# Nanobody mutations against a plasmid stabilization protein

Target, a plasmid stabilization protein from Hyphomicrobiales: MTYRVTRRPRARKDLVALWSLIAADNETAADGVLDRIEGILRMLGEHPEAGRNRDEVSAGLRSFPVGNSVLFYRLQSDRLILVRVLSYGQDIEGAAFQ

Starting nanobody, numbered sequentially along the chain: QVQLQESGGGLVEAGGSLRLSCLGSGLTDEIFAYGWFRQAPGKEREFVASIDSDGGNTNYADSVKGRFTISRDNAKNTVYLQMSSLKPEDTAVYYCAGFYSRDGYVWGQGTQVTVSS

Predicted structure:
């Protein structure tokens, strides 16, 4: 079963912030990071069970690491919903996962 | 252009161990992560494990966590799947995958693992 990938507004803001942080030093590297995330999101749409269960953080939440980032997503019907993109080691307990 | 070739599959008794290998050739510099997937007869292909190409982050399906270990030898351009405490339900064709930025991923031809009770 293939899930359609969508992004919450906060996840889109996370992606813009990530791009901007890296692009301050190297725009090509920033584009590459977003391209890798897109590739993993495509794989997760085909294999949504690949993400680690994160019910201890929020019910129904799953995560998958990509480079120095962690993708947080939920499954709803036939959709994979990207809710947050955080840096590795970022305090997830204080983050919103709406 | 990248090619992936799996090896190390075979018949093993329940409780046994097996190590799968995935040799990459061609333009492997473009791969940012590798994965192992498996497909049992009549079932959809499922994720097993993944590793970043620099060996940093790993991820495992819940069904194999604690029993399987993915690793990478950069010098040999090879990804391994060390399987321990094998169960009959681990019987499947195991596929190696290489992930490109944005454009998808490449598959090997697969190697059969059969776990007898």
């Amino acid at each position: 079963m293939t899930y359609r990938v969508t992004r919450r507004p906060r996840a889109r803001k996370d992606l813009v912030a990530l791009w901007s942080l890296i692009a301050a030093d190297n725009e090509t590297a920033a584009d590459g990071v977003l391209d890798r995330i897109e590739g993993i999101l495509r794989m997760l749409g085909e294999h949504p069970e690949a993400g680690r269960n994160r019910d201890e953080v929020s019910a129904g939440l799953r995560s998958f690491p990509v480079g120095n980032s962690v993708l947080f997503y939920r499954l709803q019907s036939d959709r994979l919903i990207l809710v947050r993109v955080l840096s590795y080691g970022q305090d997830i307990e204080g983050a919103a996962f709406q | 252009q990248v090619q992936l070739q799996e090896s190390g599959g075979g018949l093993v008794e329940a409780g046994g161990s097996l190590r799968l290998s995935c040799l990459g050739s061609g333009l492997t510099d473009e791969i940012f992560a590798y994965g192992w997937f498996r497909q049992a007869p009549g079932k959809e292909r499922e994720f097993v494990a993944s590793i970043d190409s620099d060996g940093g982050n790993t991820n495992y399906a819940d069904s194999v966590k604690g029993r399987f270990t993915i690793s990478r030898d950069n010098a040999k351009n090879t990804v391994y799947l060390q399987m321990s405490s094998l169960k009959p339900e681990d019987t499947a064709v195991y596929y190696c995958a290489g992930f490109y930025s944005r454009d998808g991923y490449v598959w090997g031809q697969g190697t059969q693992v059969t776990v007898s009770s």

All structures are computer models, and every binding outcome is calculated from them, not measured.

## F32A and D52E

In CDR1, F32 rests against target R36 and I40, while D52 in CDR2 grazes target G67. Predicted binding is sharply reduced, and the mutant has no reliable pose. Losing the ring may leave a gap against the target helix.

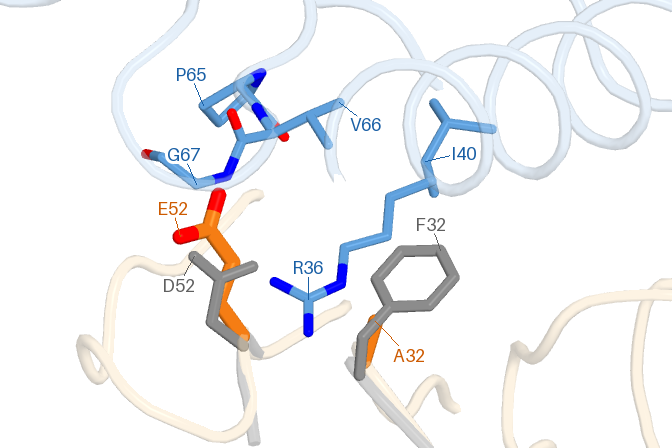
F32A and D52E on the parent's pose near target R36, I40 and G67, with old side chains gray, new ones orange and target residues blue. Only one of the repeated predictions is pictured each time, with dashes for its possible hydrogen bonds; the discussion ignores those that don't recur across predictions.

## N59W and R102D

N59 in CDR2 hydrogen-bonds to the target A50 backbone and contacts target F64 and P65. R102 in CDR3 salt-bridges target D35, lies against E38 and uses its backbone to bond to D35 and R42. Computed binding goes far down, with no dependable placement. Tryptophan may be too bulky, though the mutations cannot be separated here.

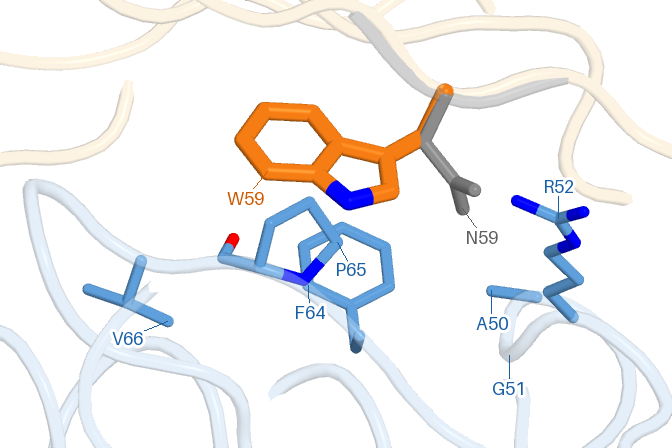
N59W on the parent's pose, near target A50, F64 and P65.

## S101F and Y105N

In CDR3, S101 sits against target D35, and Y105 contacts target M43 and E46, hydrogen-bonding to the latter. Predicted binding is much weaker and the pose uncertain. A ring at 101 could crowd the target helix.

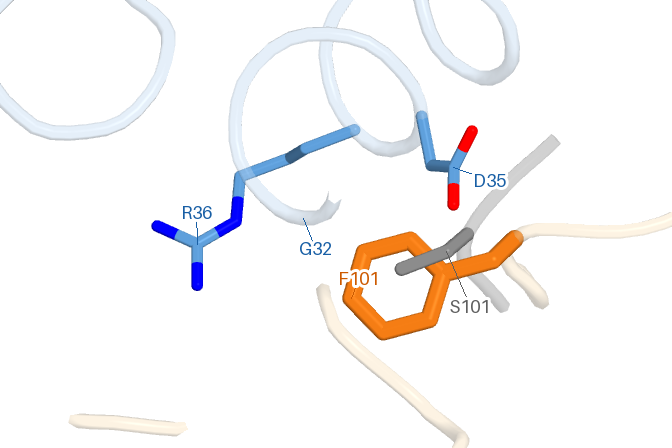
S101F beside target G32, D35 and R36.

## F32L and R102K

These mutations keep the hydrophobicity facing target R36 and I40 and the positive charge facing target D35. Computed binding drops steeply, leaving no trustworthy pose. Leucine may fail to fill the ring's space, but lysine's share is unknown.

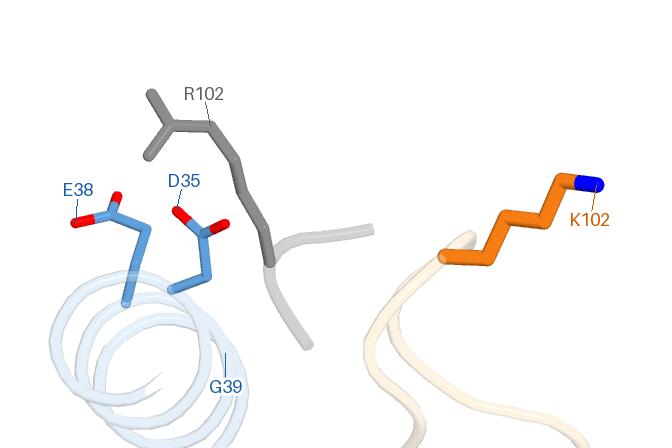
R102K on the parent's pose, near target D35, E38 and G39.

## D52E and T58I

Both CDR2 residues make only glancing contact, D52 with target G67 and T58 with target P65. Predicted binding is improved, and this mutant becomes the parent. E52 hydrogen-bonds to the target G67 backbone, probably thanks to its longer reach, while I58 has no lasting target contact. Since D52E is tolerated here, F32A is the likelier cause of the first mutant's loss.

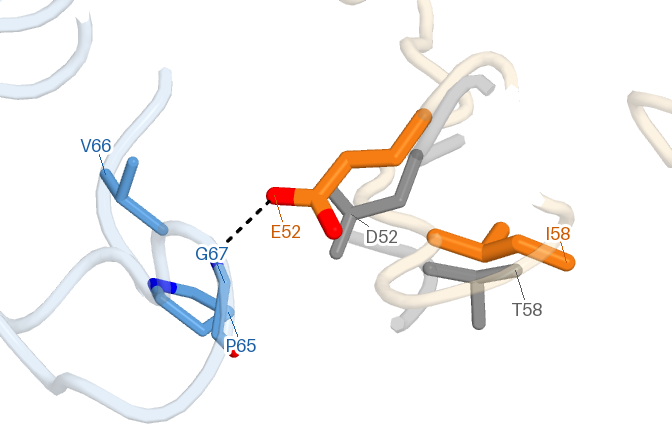
D52E and T58I near target P65, V66 and G67.

## E52W and G104L

E52 holds the bond to target G67, and G104 in CDR3 brushes target R42. The mutant's predicted binding is far weaker, and it does not dock convincingly. The added bulk at either site, or the loss of glutamate, could be responsible.

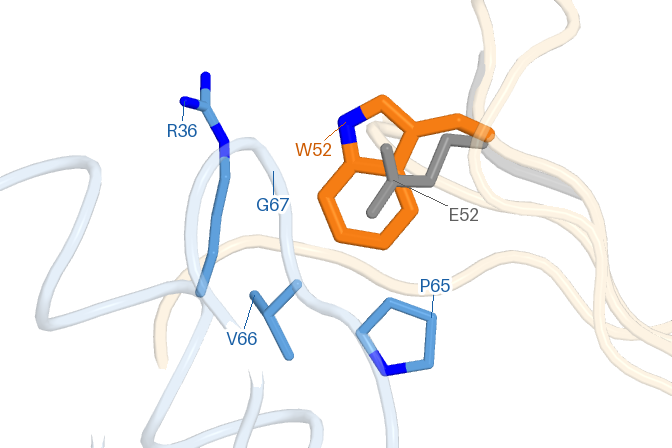
E52W near target R36, P65, V66 and G67.

## E52N and Y105M

The old side chains hydrogen-bond to target G67 and E46, respectively. Computed binding goes down heavily, and no clear pose emerges. Asparagine, as short as the original aspartate, may not reach the target backbone, though Y105M could also contribute.

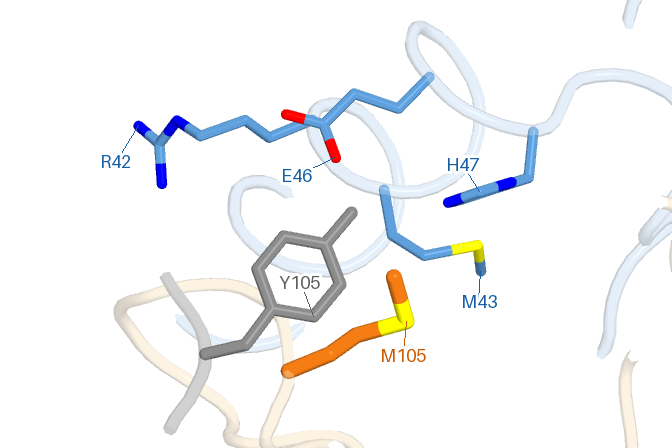
Y105M near target R42, M43, E46 and H47.

## N57E and D103E

N57 in CDR2 lies against target P65 and Y88 and hydrogen-bonds to Y88 and the G67 backbone. The backbone of D103 in CDR3 bonds to target R42. Predicted binding is greatly reduced, with the placement unresolved. Glutamate at 57 lacks the amide's hydrogen-bond donor and puts a charge near binder E52; either might hurt.

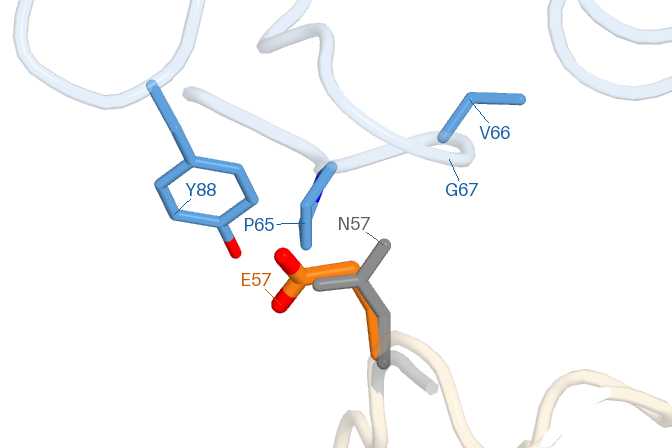
N57E on the parent's pose, near target P65, G67 and Y88.

## N57T and Y105V

Smaller, branched residues replace N57, at target P65, G67 and Y88, and Y105, at target M43 and E46. Predicted binding is weaker. T57 loses steady contact, and V105 keeps only M43. The nanobody shifts: its framework gains contacts with target E49, A50 and F64 but gives up those with H47 and M1. N57 may help hold the original orientation.

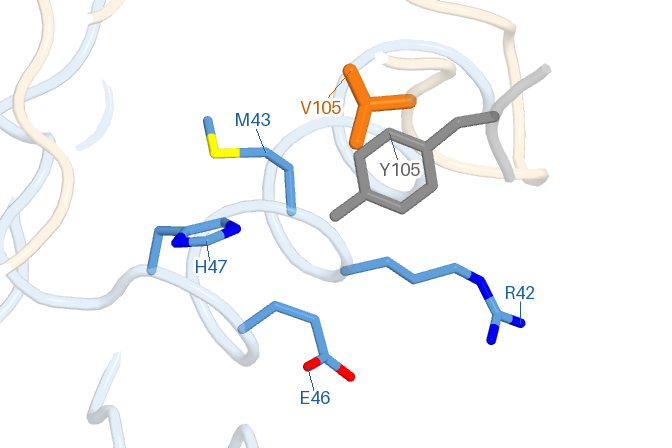
Y105V near target R42, M43, E46 and H47.

## S50Y and R102N

S50 in CDR2 skims target F64, while R102 contacts target E38 and salt-bridges D35. Predicted binding is essentially unchanged, so the parent stays. Y50 reaches target I40 and F64, but N102 loses the salt bridge and hardly meets D35. New hydrophobic packing may offset the loss.

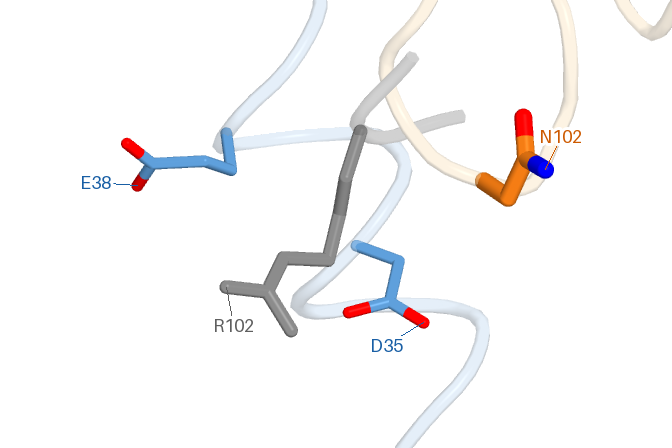
R102N near target D35 and E38.

## S101E and Y105M

S101 adjoins target D35, and Y105 meets target M43 and E46. Computed binding falls a long way, without a credible pose. Glutamate would bring bulk and negative charge beside target D35, but Y105M is also a suspect, having now appeared in two large losses.

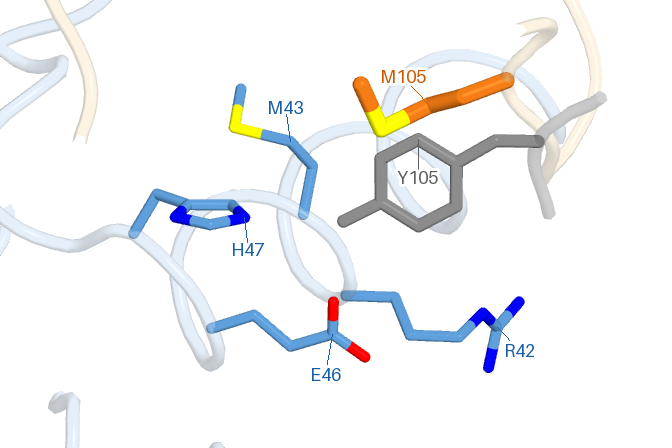
Y105M beside target R42, M43, E46 and H47.

## A33M and S101G

A33 in CDR1 makes no regular target contact, and S101 presses on target D35. Computed binding goes up, and both mutations carry forward. M33 reaches target I40 and F64, although binder F99 lets go of I40. G101 lies lightly along target D35, R36 and G39, and the R102 backbone gains a bond to D35. Methionine plausibly fills a hydrophobic space while glycine lets CDR3 settle closer.

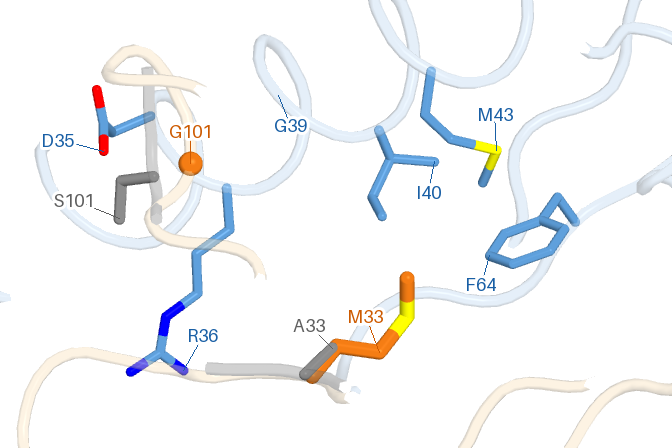
S101G and A33M near target D35, G39, I40 and F64.

## E30L and R102S

E30 in CDR1 stays clear of the target, whereas R102 forms backbone bonds and a salt bridge with target D35. Computed binding holds about level, and the parent is retained. L30 also makes no steady contact. S102 keeps the backbone bonds, adds one to target R42 and hydrogen-bonds to D35 through its hydroxyl, suggesting that the salt bridge is replaceable.

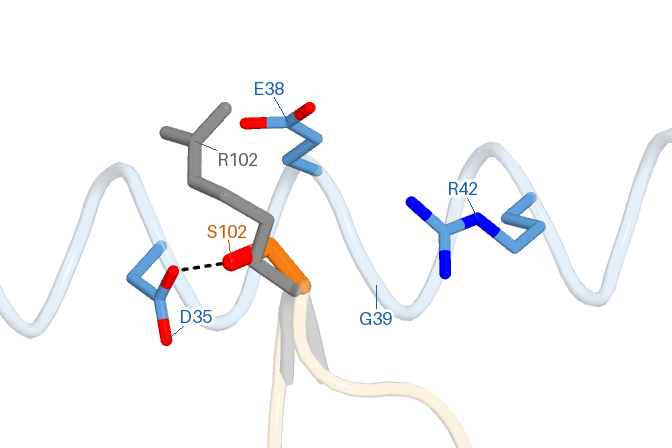
R102S near target D35, E38 and R42.

## D103R and Y105A

In this parent, D103 only brushes target R42, and Y105 hydrogen-bonds to target E46. Predicted binding is stronger, making this the new parent. R103 still just grazes R42, and A105 has no persistent contact, so the contacts do not explain the gain. The tyrosine is evidently dispensable in this setting.

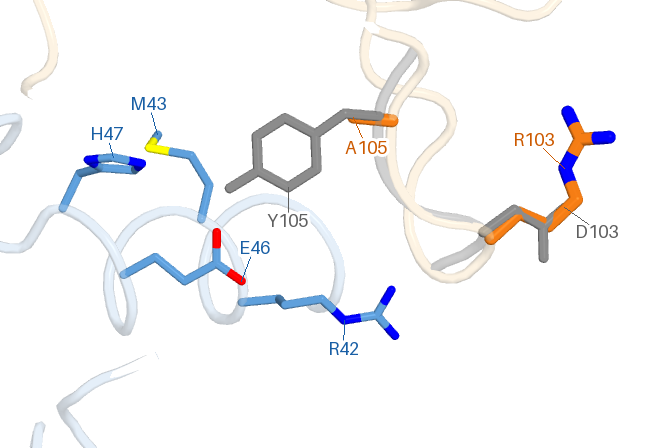
Y105A and D103R near target R42, M43 and E46.

## F32E and N59R

F32 covers target R36 and I40, and N59 leans on target F64. Predicted binding is severely reduced. The nanobody moves, leaving E32 without steady contact, while R59 lands on target Y88 and Q90, hydrogen-bonding to Q90. Charged side chains probably suit the original, largely nonpolar contacts poorly.

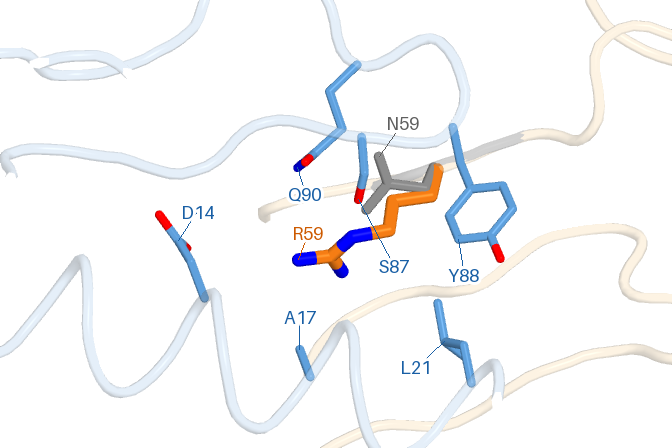
N59R near target Y88 and Q90, with the parent laid onto the new pose.

## F32W and F99L

F32 contacts target R36 and I40, and F99 in CDR3 contacts target M43. Computed binding goes down. W32 keeps its partners and adds target V66, while L99 moves to I40. The pose changes, separating binder M33 from target I40 and framework F37 and R45 from target H47. New framework contacts with target E49, A50 and F64 apparently do not compensate.

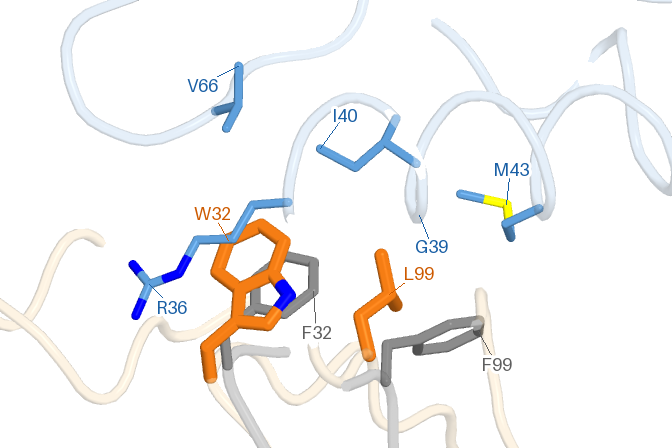
F32W and F99L near target R36, I40, M43 and V66.

## S50A and R102D

S50 lightly meets target F64. R102 salt-bridges target D35, and its backbone bonds to target D35 and R42. Predicted binding is about the same, and the parent stands. A50 of the binder makes no steady contact. D102 keeps the backbone bonds and salt-bridges target R42, perhaps balancing repulsion from D35 and E38. This makes N59W the likelier problem in the second mutant, although that parent differed.

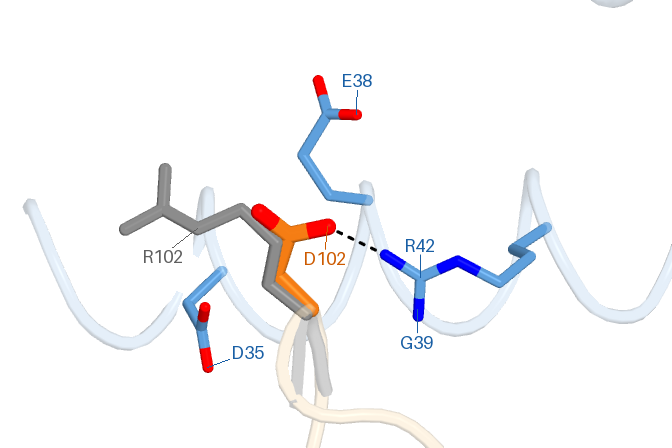
R102D near target D35, E38 and R42.

## The final design and what the target favors

The best design carries A33M, D52E, T58I, S101G, D103R and Y105A. Its modelled interface is confident, and its predicted binding is far stronger than the starting nanobody's.

Final sequence: QVQLQESGGGLVEAGGSLRLSCLGSGLTDEIFMYGWFRQAPGKEREFVASIESDGGNINYADSVKGRFTISRDNAKNTVYLQMSSLKPEDTAVYYCAGFYGRRGAVWGQGTQVTVSS

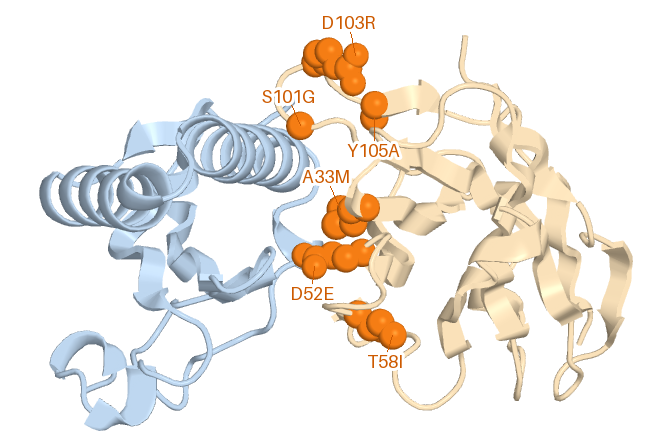
The final complex, with the target pale blue, the binder pale orange and the mutated side chains as orange spheres.

Because mutations came in pairs, preferences at single positions are inferences. The predictions favor hydrophobic cover over the target's helix and neighboring strand: binder F32 on R36 and I40, M33 on I40 and F64, and F99 on M43. Every mutant that replaces F32 has weaker predicted binding. In the framework, F37 and R45 meet target H47 and F47 meets target A50; poses that give up H47 fare worse.

Along target F64 to G67, the predictions favor polar binder side chains of the right length: E52 and N57 bonding to the G67 backbone, and N59 against F64.

In CDR3, they favor glycine at 101 and backbone bonds from 102 to target D35 and R42, with arginine, serine or aspartate all workable at 102. Alanine at 105 is favored alongside R103, for reasons the contacts leave open. The changes to avoid are bulk or negative charge at 101, large residues at 59, and replacements for F32, E52 or N57.